# A nanobody against a DUF4102 domain-containing protein

The target is a DUF4102 domain-containing protein from Orbaceae.

Target sequence: MARKTHPLTDTQIKAAKPRDKDYSLFDGGGMYLLVKSNNSKIWRFKYTRPYAKKGALISFGSYPEVSLQQARKQRDEARGLIKQGVDPQEHKTEQEQRKHDEITITLKR

Starting nanobody, numbered sequentially along its chain: QVQLQESGGGLVQPGGSLRLSCTASESFFFINIMGWYRQISGKERELVARINIFTGDTDYSDSVKGRFTITRDNTKNTVYLQMNSLKRGDTAVYYCNADYDDDDGEKEIWGQGTQVTVSS

Co-folded model of the target and the binder:
């Protein structure tokens, strides 16, 4: 495996085939595509938590439902949050809870 | 911030074996690829072997294929280079290298180097 010096292309992602073991294609800036042996392709982002100074991992969803460009947008948003001292995983959890609460309120009869 | 510590170099006769170790000062969480490079005196540093920390996939230079084996122990934050059937041409300083990648970007980390001398 050659050391990656350039960001991924759609061609590389489409050509990626499953192997006997999971493997990763690195885009940089903490983001990579996990290619699972069952041919699932999952966007992952590894970062340092702003307050705890400990490594963390968040998923941006699956390829192709989440495109390379959409995944990069999520990475850039997460990096912006980290720069502001906001943990992207905690932020995402709070947003999911707010959406759940809004749906529950809307469905109230 | 991550530091790499090599060990296991030394003097060996042709046909002999050595095992190099490289330990990272932190867990492998942010490390994508680790490997070994060597610098033969008067020459530029060249790839010897590397391993993908997630998958275990390996890559070897043609000059060492079949003789050298890179492995990893993620629980010890360590990679190993088993060097068998050593030749005088394998005499070099061996450097551990890591591809570190986090939210600030991708960067290379180098060890201090360990001397391997193959002499009759």
């Amino acid at each position: 495996m050659a050391r990656k010096t350039h960001p991924l292309t759609d061609t590389q992602i489409k050509a990626a085939k499953p192997r006997d073991k999971d493997y990763s294609l690195f885009d940089g800036g903490g983001m990579y595509l996990l290619v699972k042996s069952n041919n699932s392709k999952i966007w992952r982002f590894k970062y340092t938590r702003p307050y705890a100074k400990k490594g963390a991992l968040i998923s941006f969803g699956s390829y192709p439902e989440v495109s390379l460009q959409q995944a990069r947008k999520q990475r850039d948003e997460a990096r912006g949050l980290i720069k502001q001292g906001v943990d992207p995983q905690e932020h995402k959890t709070e947003q999911e809870q707010r959406k759940h609460d809004e749906i529950t309120i809307t469905l109230k009869r | 911030q991550v530091q790499l510590q090599e060990s296991g170099g030394g003097l060996v006769q042709p046909g002999g074996s050595l095992r190099l170790s490289c330990t990272a000062s932190e867990s492998f969480f942010f490390i994508n690829i680790m490997g070994w490079y060597r610098q033969i005196s008067g020459k530029e540093r060249e790839l010897v072997a590397r391993i993908n920390i997630f998958t275990g996939d390996t890559d070897y230079s043609d000059s060492v294929k079949g003789r050298f084996t890179i492995t990893r122990d993620n629980t010890k934050n360590t990679v190993y280079l088993q060097m068998n059937s050593l030749k005088r041409g394998d005499t070099a300083v061996y450097y551990c290298n890591a591809d570190y990648d986090d939210d600030d970007g991708e960067k290379e980390i180098w060890g201090q180097g360990t001397q391997v001398t193959v002499s009759s």

The structures are modelled, and it was computation, not experiment, that judged whether each change strengthened, weakened or preserved binding.

## CDR3 and CDR1 over the target's strands

The first mutation was N97→L, at the base of the binder's CDR3. The mutant was predicted to be a weaker binder than the starting design. N97 had made no steady contact with the target, and the model could not place L97 reliably. The contacts therefore do not explain the loss. The mutation swapped a polar side chain for a greasy one, but why that mattered here stayed open.

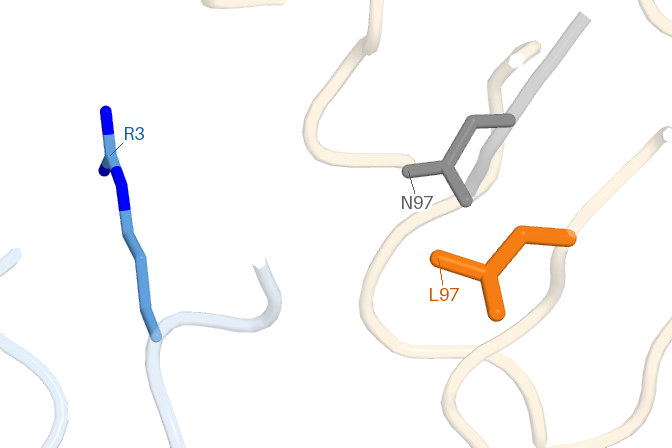
Close-up of N97→L, with the old side chain in gray, the new one in orange and the target's R3 in blue. In every panel, a dashed line is a polar contact in that particular model; only those that persist from model to model count as bonds in the text.

Next came F30→W, in CDR1. By prediction, the mutation appeared detrimental to binding, so the starting design remained the incumbent. The binder's F30 had packed against K46, Y47, T48 and G55 of the target. Tryptophan is also aromatic but bulkier, and no trustworthy placement emerged for it. Its extra size may have been too much for this spot.

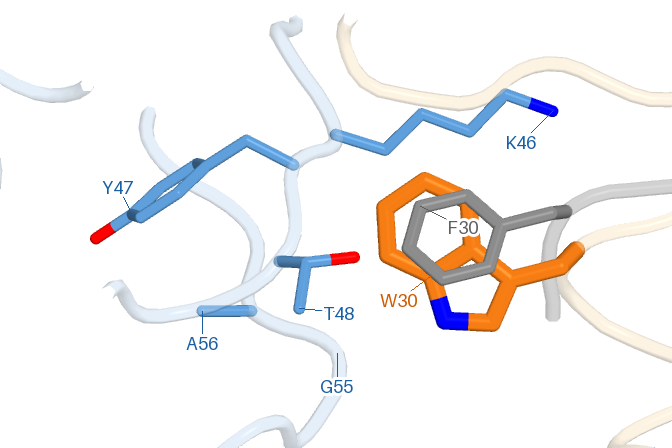
F30→W laid onto the earlier design's pose, near target residues K46, Y47, T48, G55 and A56.

The third mutant carried D103→L, in the middle of CDR3, and was predicted to lose affinity. D103 had done several jobs: its side chain lay against F45, Y47 and I82 and hydrogen-bonded to the backbone of T48, while its own backbone hydrogen-bonded to R79. Leucine cannot make the side-chain hydrogen bond, though it could in principle suit the greasy neighbours. With no dependable model of L103, the reason for the loss was uncertain.

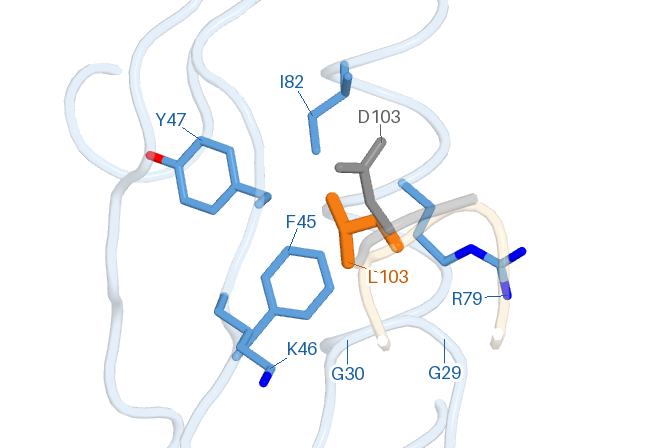
D103→L laid onto the earlier design's pose, near target residues F45, Y47, R79 and I82.

## CDR2 and its neighbours

Two CDR2 mutations were then made together, N52→Y and F54→Y. Given both, the binder was expected to bind the target worse. N52 had only grazed M1, S24 and F26, whereas F54 had packed on F26. Neither tyrosine could be positioned with confidence. One mutation added a large ring and the other a polar hydroxyl, and the pair cannot show which did the harm.

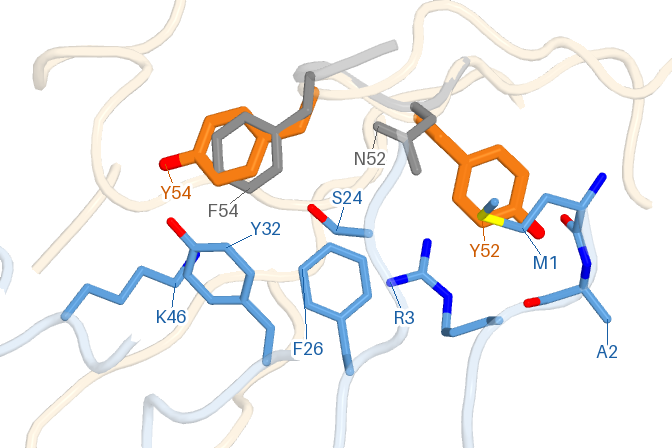
N52→Y and F54→Y laid onto the earlier design's pose, near target residues M1, S24 and F26.

The following mutant paired F29→Y in CDR1 with N52→I in CDR2: likely a poorer binder than the incumbent, by prediction. F29 had packed on K46, G55 and A56 of the target, while N52 made only slight contact. The modelled complex was again too uncertain to read new contacts from. A tyrosine hydroxyl may sit poorly where F29 had been, but the isoleucine could equally have been at fault.

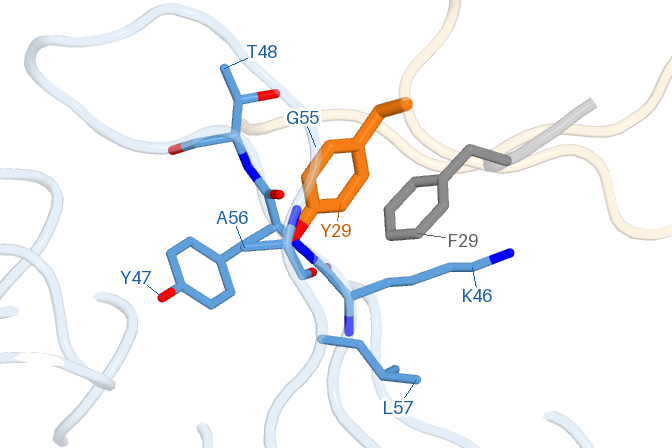
F29→Y laid onto the earlier design's pose, near target residues K46, G55 and A56.

T55→H, in CDR2, was tried alone. This mutant was predicted to be a stronger binder than the incumbent, and H55 was carried forward. T55 had touched D22 and Y23; H55 packed on Y23 only. Elsewhere, the binder's D99 gained a hydrogen bond to T5, and D101 packed on G28. A plausible reason is that histidine's aromatic ring suits the aromatic Y23 better than threonine's small side chain.

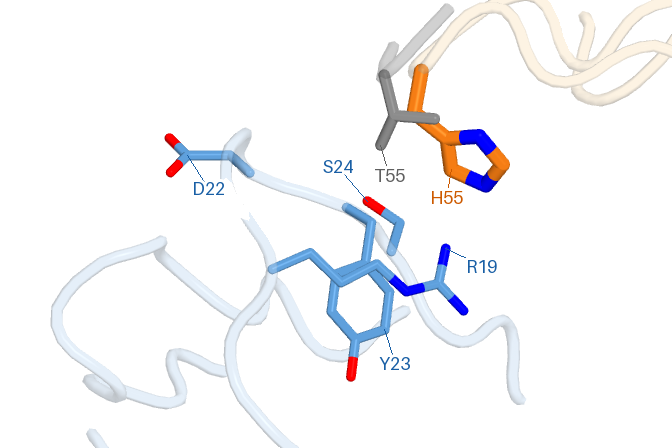
Close-up of T55→H, near target residues R19, D22, Y23 and S24.

Another pair followed: D57→W in CDR2 and D103→I in CDR3. Together they appeared beneficial to binding in the prediction, and both were carried forward. D57 gave up a salt bridge with R19, and W57 found no steady contact in its place. I103 kept its packing on F45 and I82, added R79, and retained its backbone hydrogen bond to R79, but lost D103's side-chain bond to T48. H55 gained contact with D22 and a hydrogen bond to S24, and D104 formed a salt bridge with K83. F30's packing on G55 and D99's bond to T5 disappeared. I103's greasy side chain plausibly suits F45 and I82, but the two mutations were never separated.

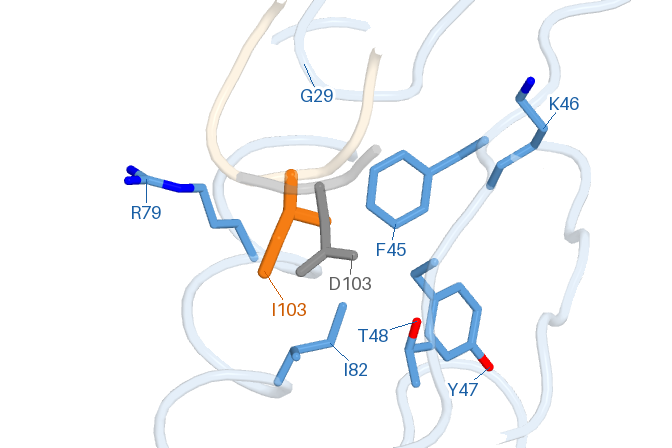
Close-up of D103→I, near target residues F45, Y47, T48, R79 and I82.

## CDR1 around F26 and K46

The next mutant combined N32→S in CDR1 with F54→Y in CDR2, and was predicted to lose a great deal of affinity. N32 had packed on F26 and hydrogen-bonded to K46. F54, by this stage, had no steady contact with the target. The new side chains could not be placed reliably. Serine is polar but shorter than asparagine, so it may not have reached both partners, though F54→Y remained a possible contributor.

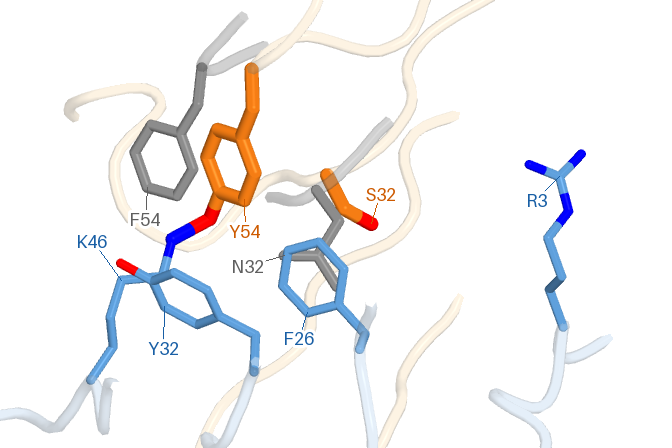
Close-up of N32→S and F54→Y, near target residues R3, F26 and K46.

Position 32 was then changed alone, to leucine. Given N32→L, the binder was expected to bind the target far worse. The same two contacts were at stake, F26 and K46, and L32 had no dependable placement. Leucine is close to asparagine in size but cannot hydrogen-bond through its side chain, which suggests that the polar link to K46 mattered.

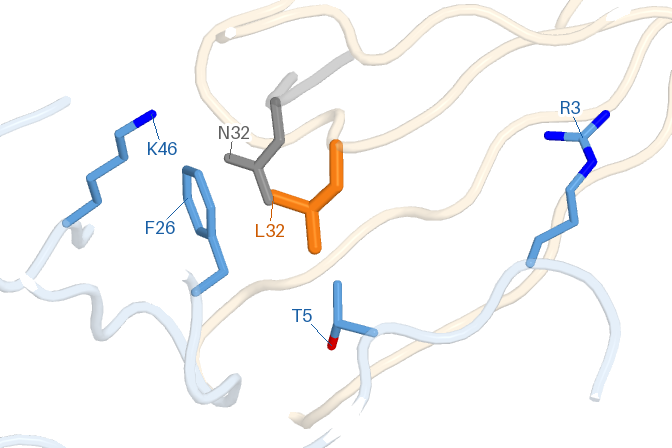
Close-up of N32→L, near target residues R3, T5, F26 and K46.

F30→W returned, now with I33→V, both in CDR1. The prediction: likely a much poorer binder than the incumbent. F30 was packing on K46, Y47 and T48; I33 had no steady contact with the target. Neither replacement could be modelled with confidence. Tryptophan had also fared badly here on its own, which fits the idea that it is too bulky, but I33→V cannot be cleared.

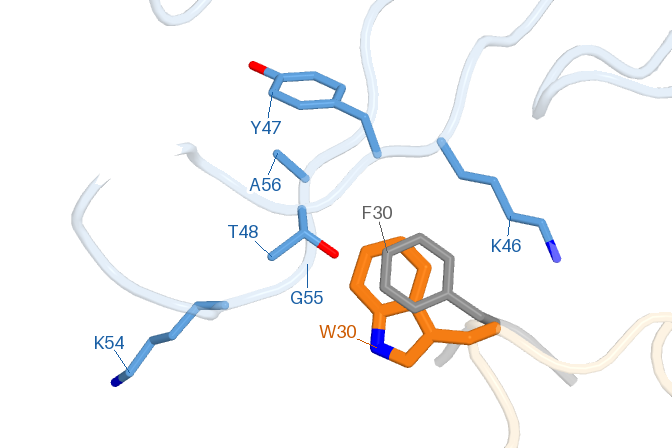
Close-up of F30→W, near target residues K46, Y47, T48, G55 and A56.

## CDR2 and CDR3 beside F26, K83 and the N-terminal segment

N52→L, in CDR2, was made alone. This mutant was predicted to be a stronger binder than the incumbent, and L52 was carried forward. N52 had only brushed F26, while L52 packed on it. Exchanging a polar side chain for a greasy one beside a phenylalanine offers a simple likely reason.

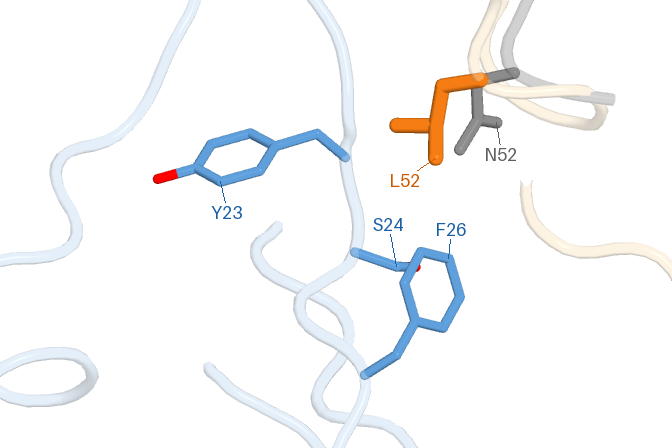
Close-up of N52→L, near target residues Y23, S24 and F26.

In CDR3, D104→R came next, and in the prediction it appeared severely detrimental to binding. D104 had formed a salt bridge with K83; R104 made no steady contact. The binder's D102 also lost its backbone pairing with G30, and E106 its hydrogen bond to T5. Gains by F29 to K46, N32 to T5 and I33 to R3 did not compensate. Placing a positive charge near a lysine probably caused repulsion where there had been attraction.

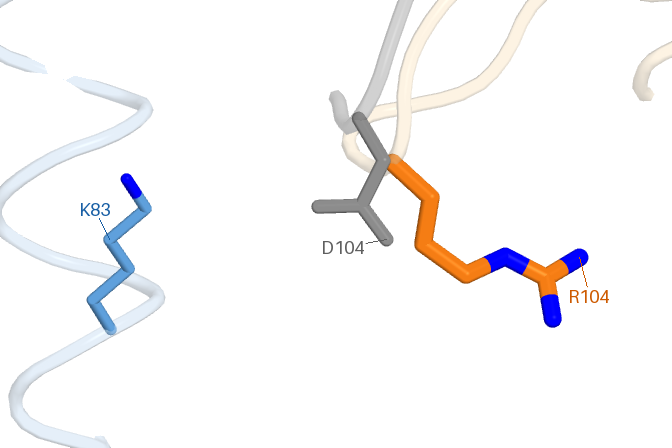
Close-up of D104→R, near the target's K83.

E108→I, near the end of CDR3, followed. The mutant was predicted to lose much of its affinity. E108 had only lightly touched A2 and R3, and I108 could not be placed reliably. Isoleucine removes a negative charge near the positively charged R3, a possible reason, although such slight contact does not fully account for so large a loss.

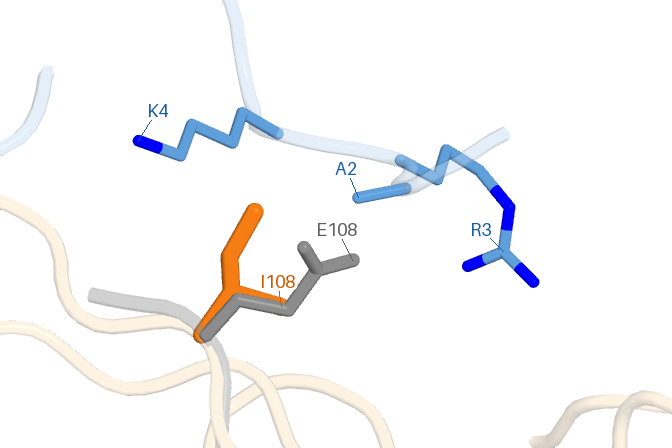
E108→I laid onto the earlier design's pose, near target residues A2, R3 and K4.

## CDR1 at positions 30 and 32

F30→I replaced the aromatic ring in CDR1 with a branched, greasy side chain. With this mutation, the binder was expected to bind the target far worse. F30 had packed on K46, Y47 and T48, and I30 had no trustworthy placement. Isoleucine is greasy but not aromatic, so greasiness alone was apparently not enough at this position.

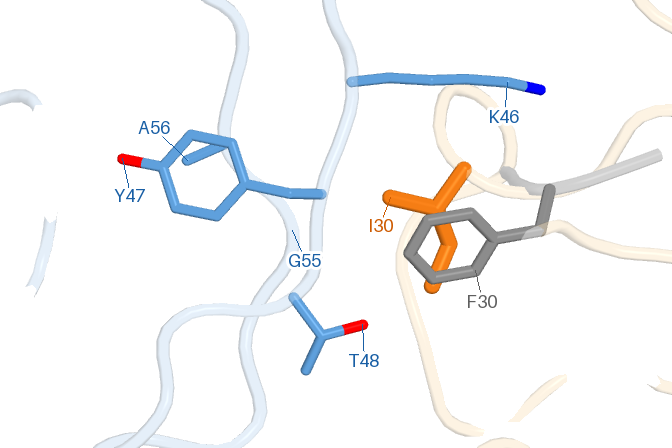
Close-up of F30→I, near target residues K46, Y47, T48, G55 and A56.

At position 32, N32→G was tested: likely a much poorer binder than the incumbent, by prediction. Glycine has no side chain with which to pack on F26 or hydrogen-bond to K46, and the complex was not modelled with confidence. Losing both interactions is the likeliest explanation.

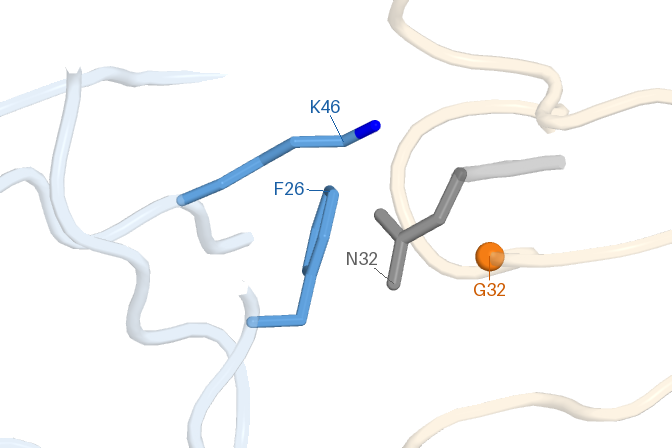
Close-up of N32→G, near target residues F26 and K46.

## CDR3 at T5 and CDR2 along residues 21 to 24

E106→P, in CDR3, was the next mutation. The mutant was predicted to be a stronger binder than the incumbent, and P106 was carried forward. E106 had packed on T5 and hydrogen-bonded to both its side chain and its backbone; P106 kept only the packing. In exchange, F29's backbone bonded to K46, N32 bonded to T5, and I33 packed on A2. Proline's rigidity may have steadied the loop, but the contacts do not prove it.

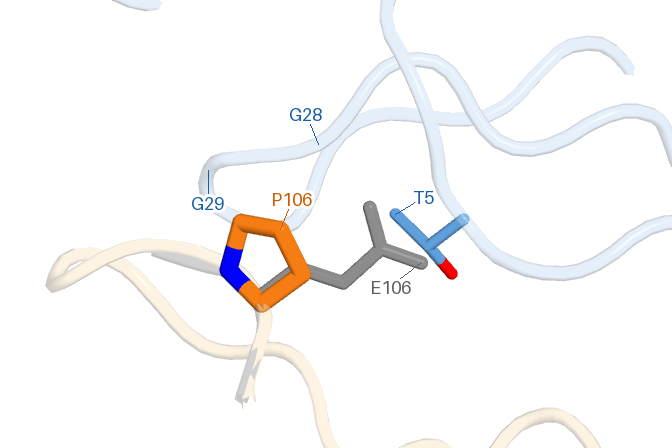
Close-up of E106→P, near target residues T5, G28 and G29.

H55→Q then altered one of the carried-forward residues in CDR2. By prediction, the mutation appeared severely detrimental to binding. H55 had become a hub: its side chain packed on D22, Y23 and S24 and hydrogen-bonded to S24 and to the backbones of D22 and S24, while its own backbone bonded to K21. Q55 could not be placed reliably. Glutamine can hydrogen-bond but has no ring, so the aromatic character probably counted.

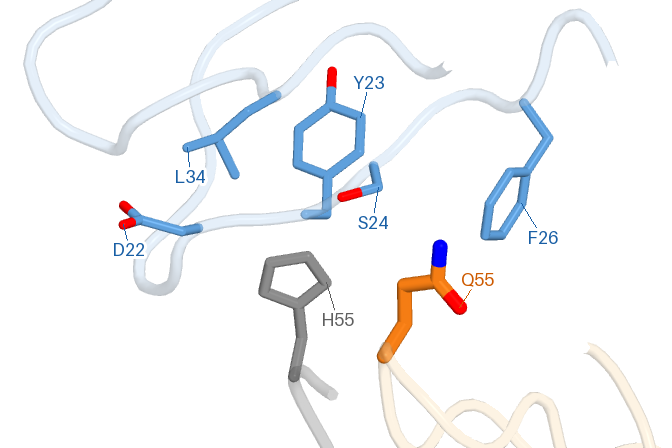
Close-up of H55→Q, near target residues D22, Y23 and S24.

Next door, G56→D was tried. This mutant was predicted to keep its affinity, about level with the incumbent, and was not carried forward. Both G56 and D56 only grazed K21, and H55 lost its hydrogen bond to the backbone of S24. The opposite charge near K21 evidently brought no closer contact in the model.

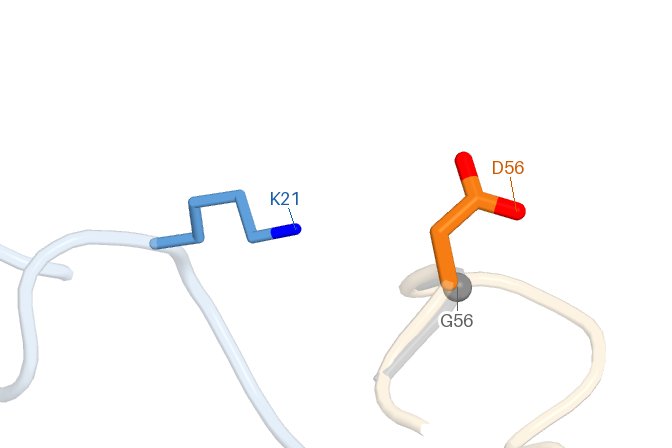
Close-up of G56→D, near the target's K21.

T58→L, also in CDR2, was made on the same incumbent. Given this mutation, the binder was expected to bind the target far worse. Neither T58 nor L58 made steady contact with the target. Around it, though, R50 lost its packing on A2, L52 on Y23 and D59 on M1. The bulkier, greasy leucine probably disturbed the loop that holds these neighbours.

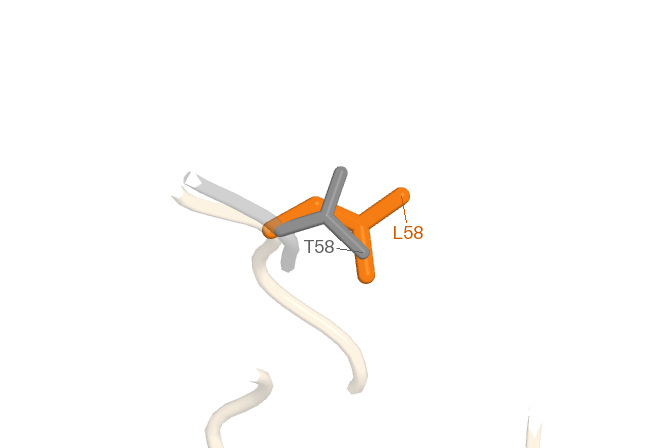
T58→L shown with the old binder laid onto the new pose, where no target residue is close enough to be drawn.

The best design overall was therefore the E106→P mutant, which also carried N52→L, T55→H, D57→W and D103→I. It was predicted to bind far better than the starting design.

Final design: QVQLQESGGGLVQPGGSLRLSCTASESFFFINIMGWYRQISGKERELVARILIFHGWTDYSDSVKGRFTITRDNTKNTVYLQMNSLKRGDTAVYYCNADYDDIDGPKEIWGQGTQVTVSS

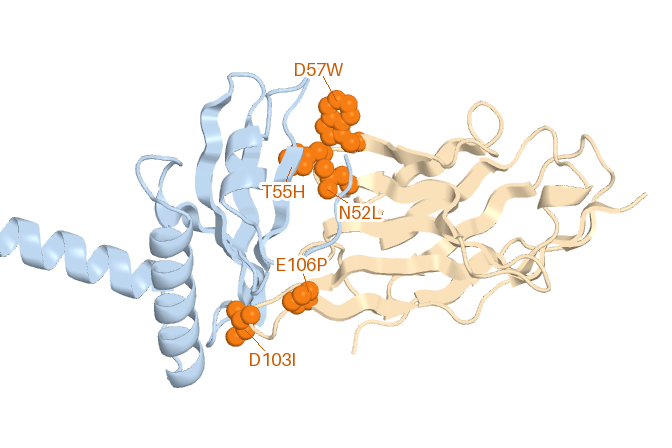
The whole final complex, with the target in pale blue, the binder in pale orange and the changed side chains as orange spheres.

## What this target wants from a binder

In CDR1, the predictions favor keeping phenylalanine at 30, against K46, Y47 and T48: isoleucine failed alone, and tryptophan failed both alone and in a pair. They also favor asparagine at 32, which can pack on F26 and hydrogen-bond to K46. Leucine and glycine each lost heavily there, as did serine alongside another change. Phenylalanine at 29 packs on K46, G55 and A56, but its one replacement was never tested alone.

In CDR2, leucine at 52 suits F26, whereas tyrosine and isoleucine appeared only in losing pairs. Histidine at 55 is favored beside D22, Y23 and S24, over both threonine and glutamine. Tryptophan at 57 packs on M1, R19, K21 and Y23 in the final model, but its benefit was never separated from that of isoleucine at 103. Position 58 is best left as threonine, although it does not touch the target.

In CDR3, isoleucine at 103 packs on F45, R79 and I82, while leucine there fared worse in the starting design, so greasiness alone is no guarantee. Proline at 106 is favored against T5. The predictions also advise against a positive charge at 104, near K83, and against losing the acid at 108, near R3. The salt bridge from D104 to K83 is absent from the final model's main contacts, so its own worth is less certain.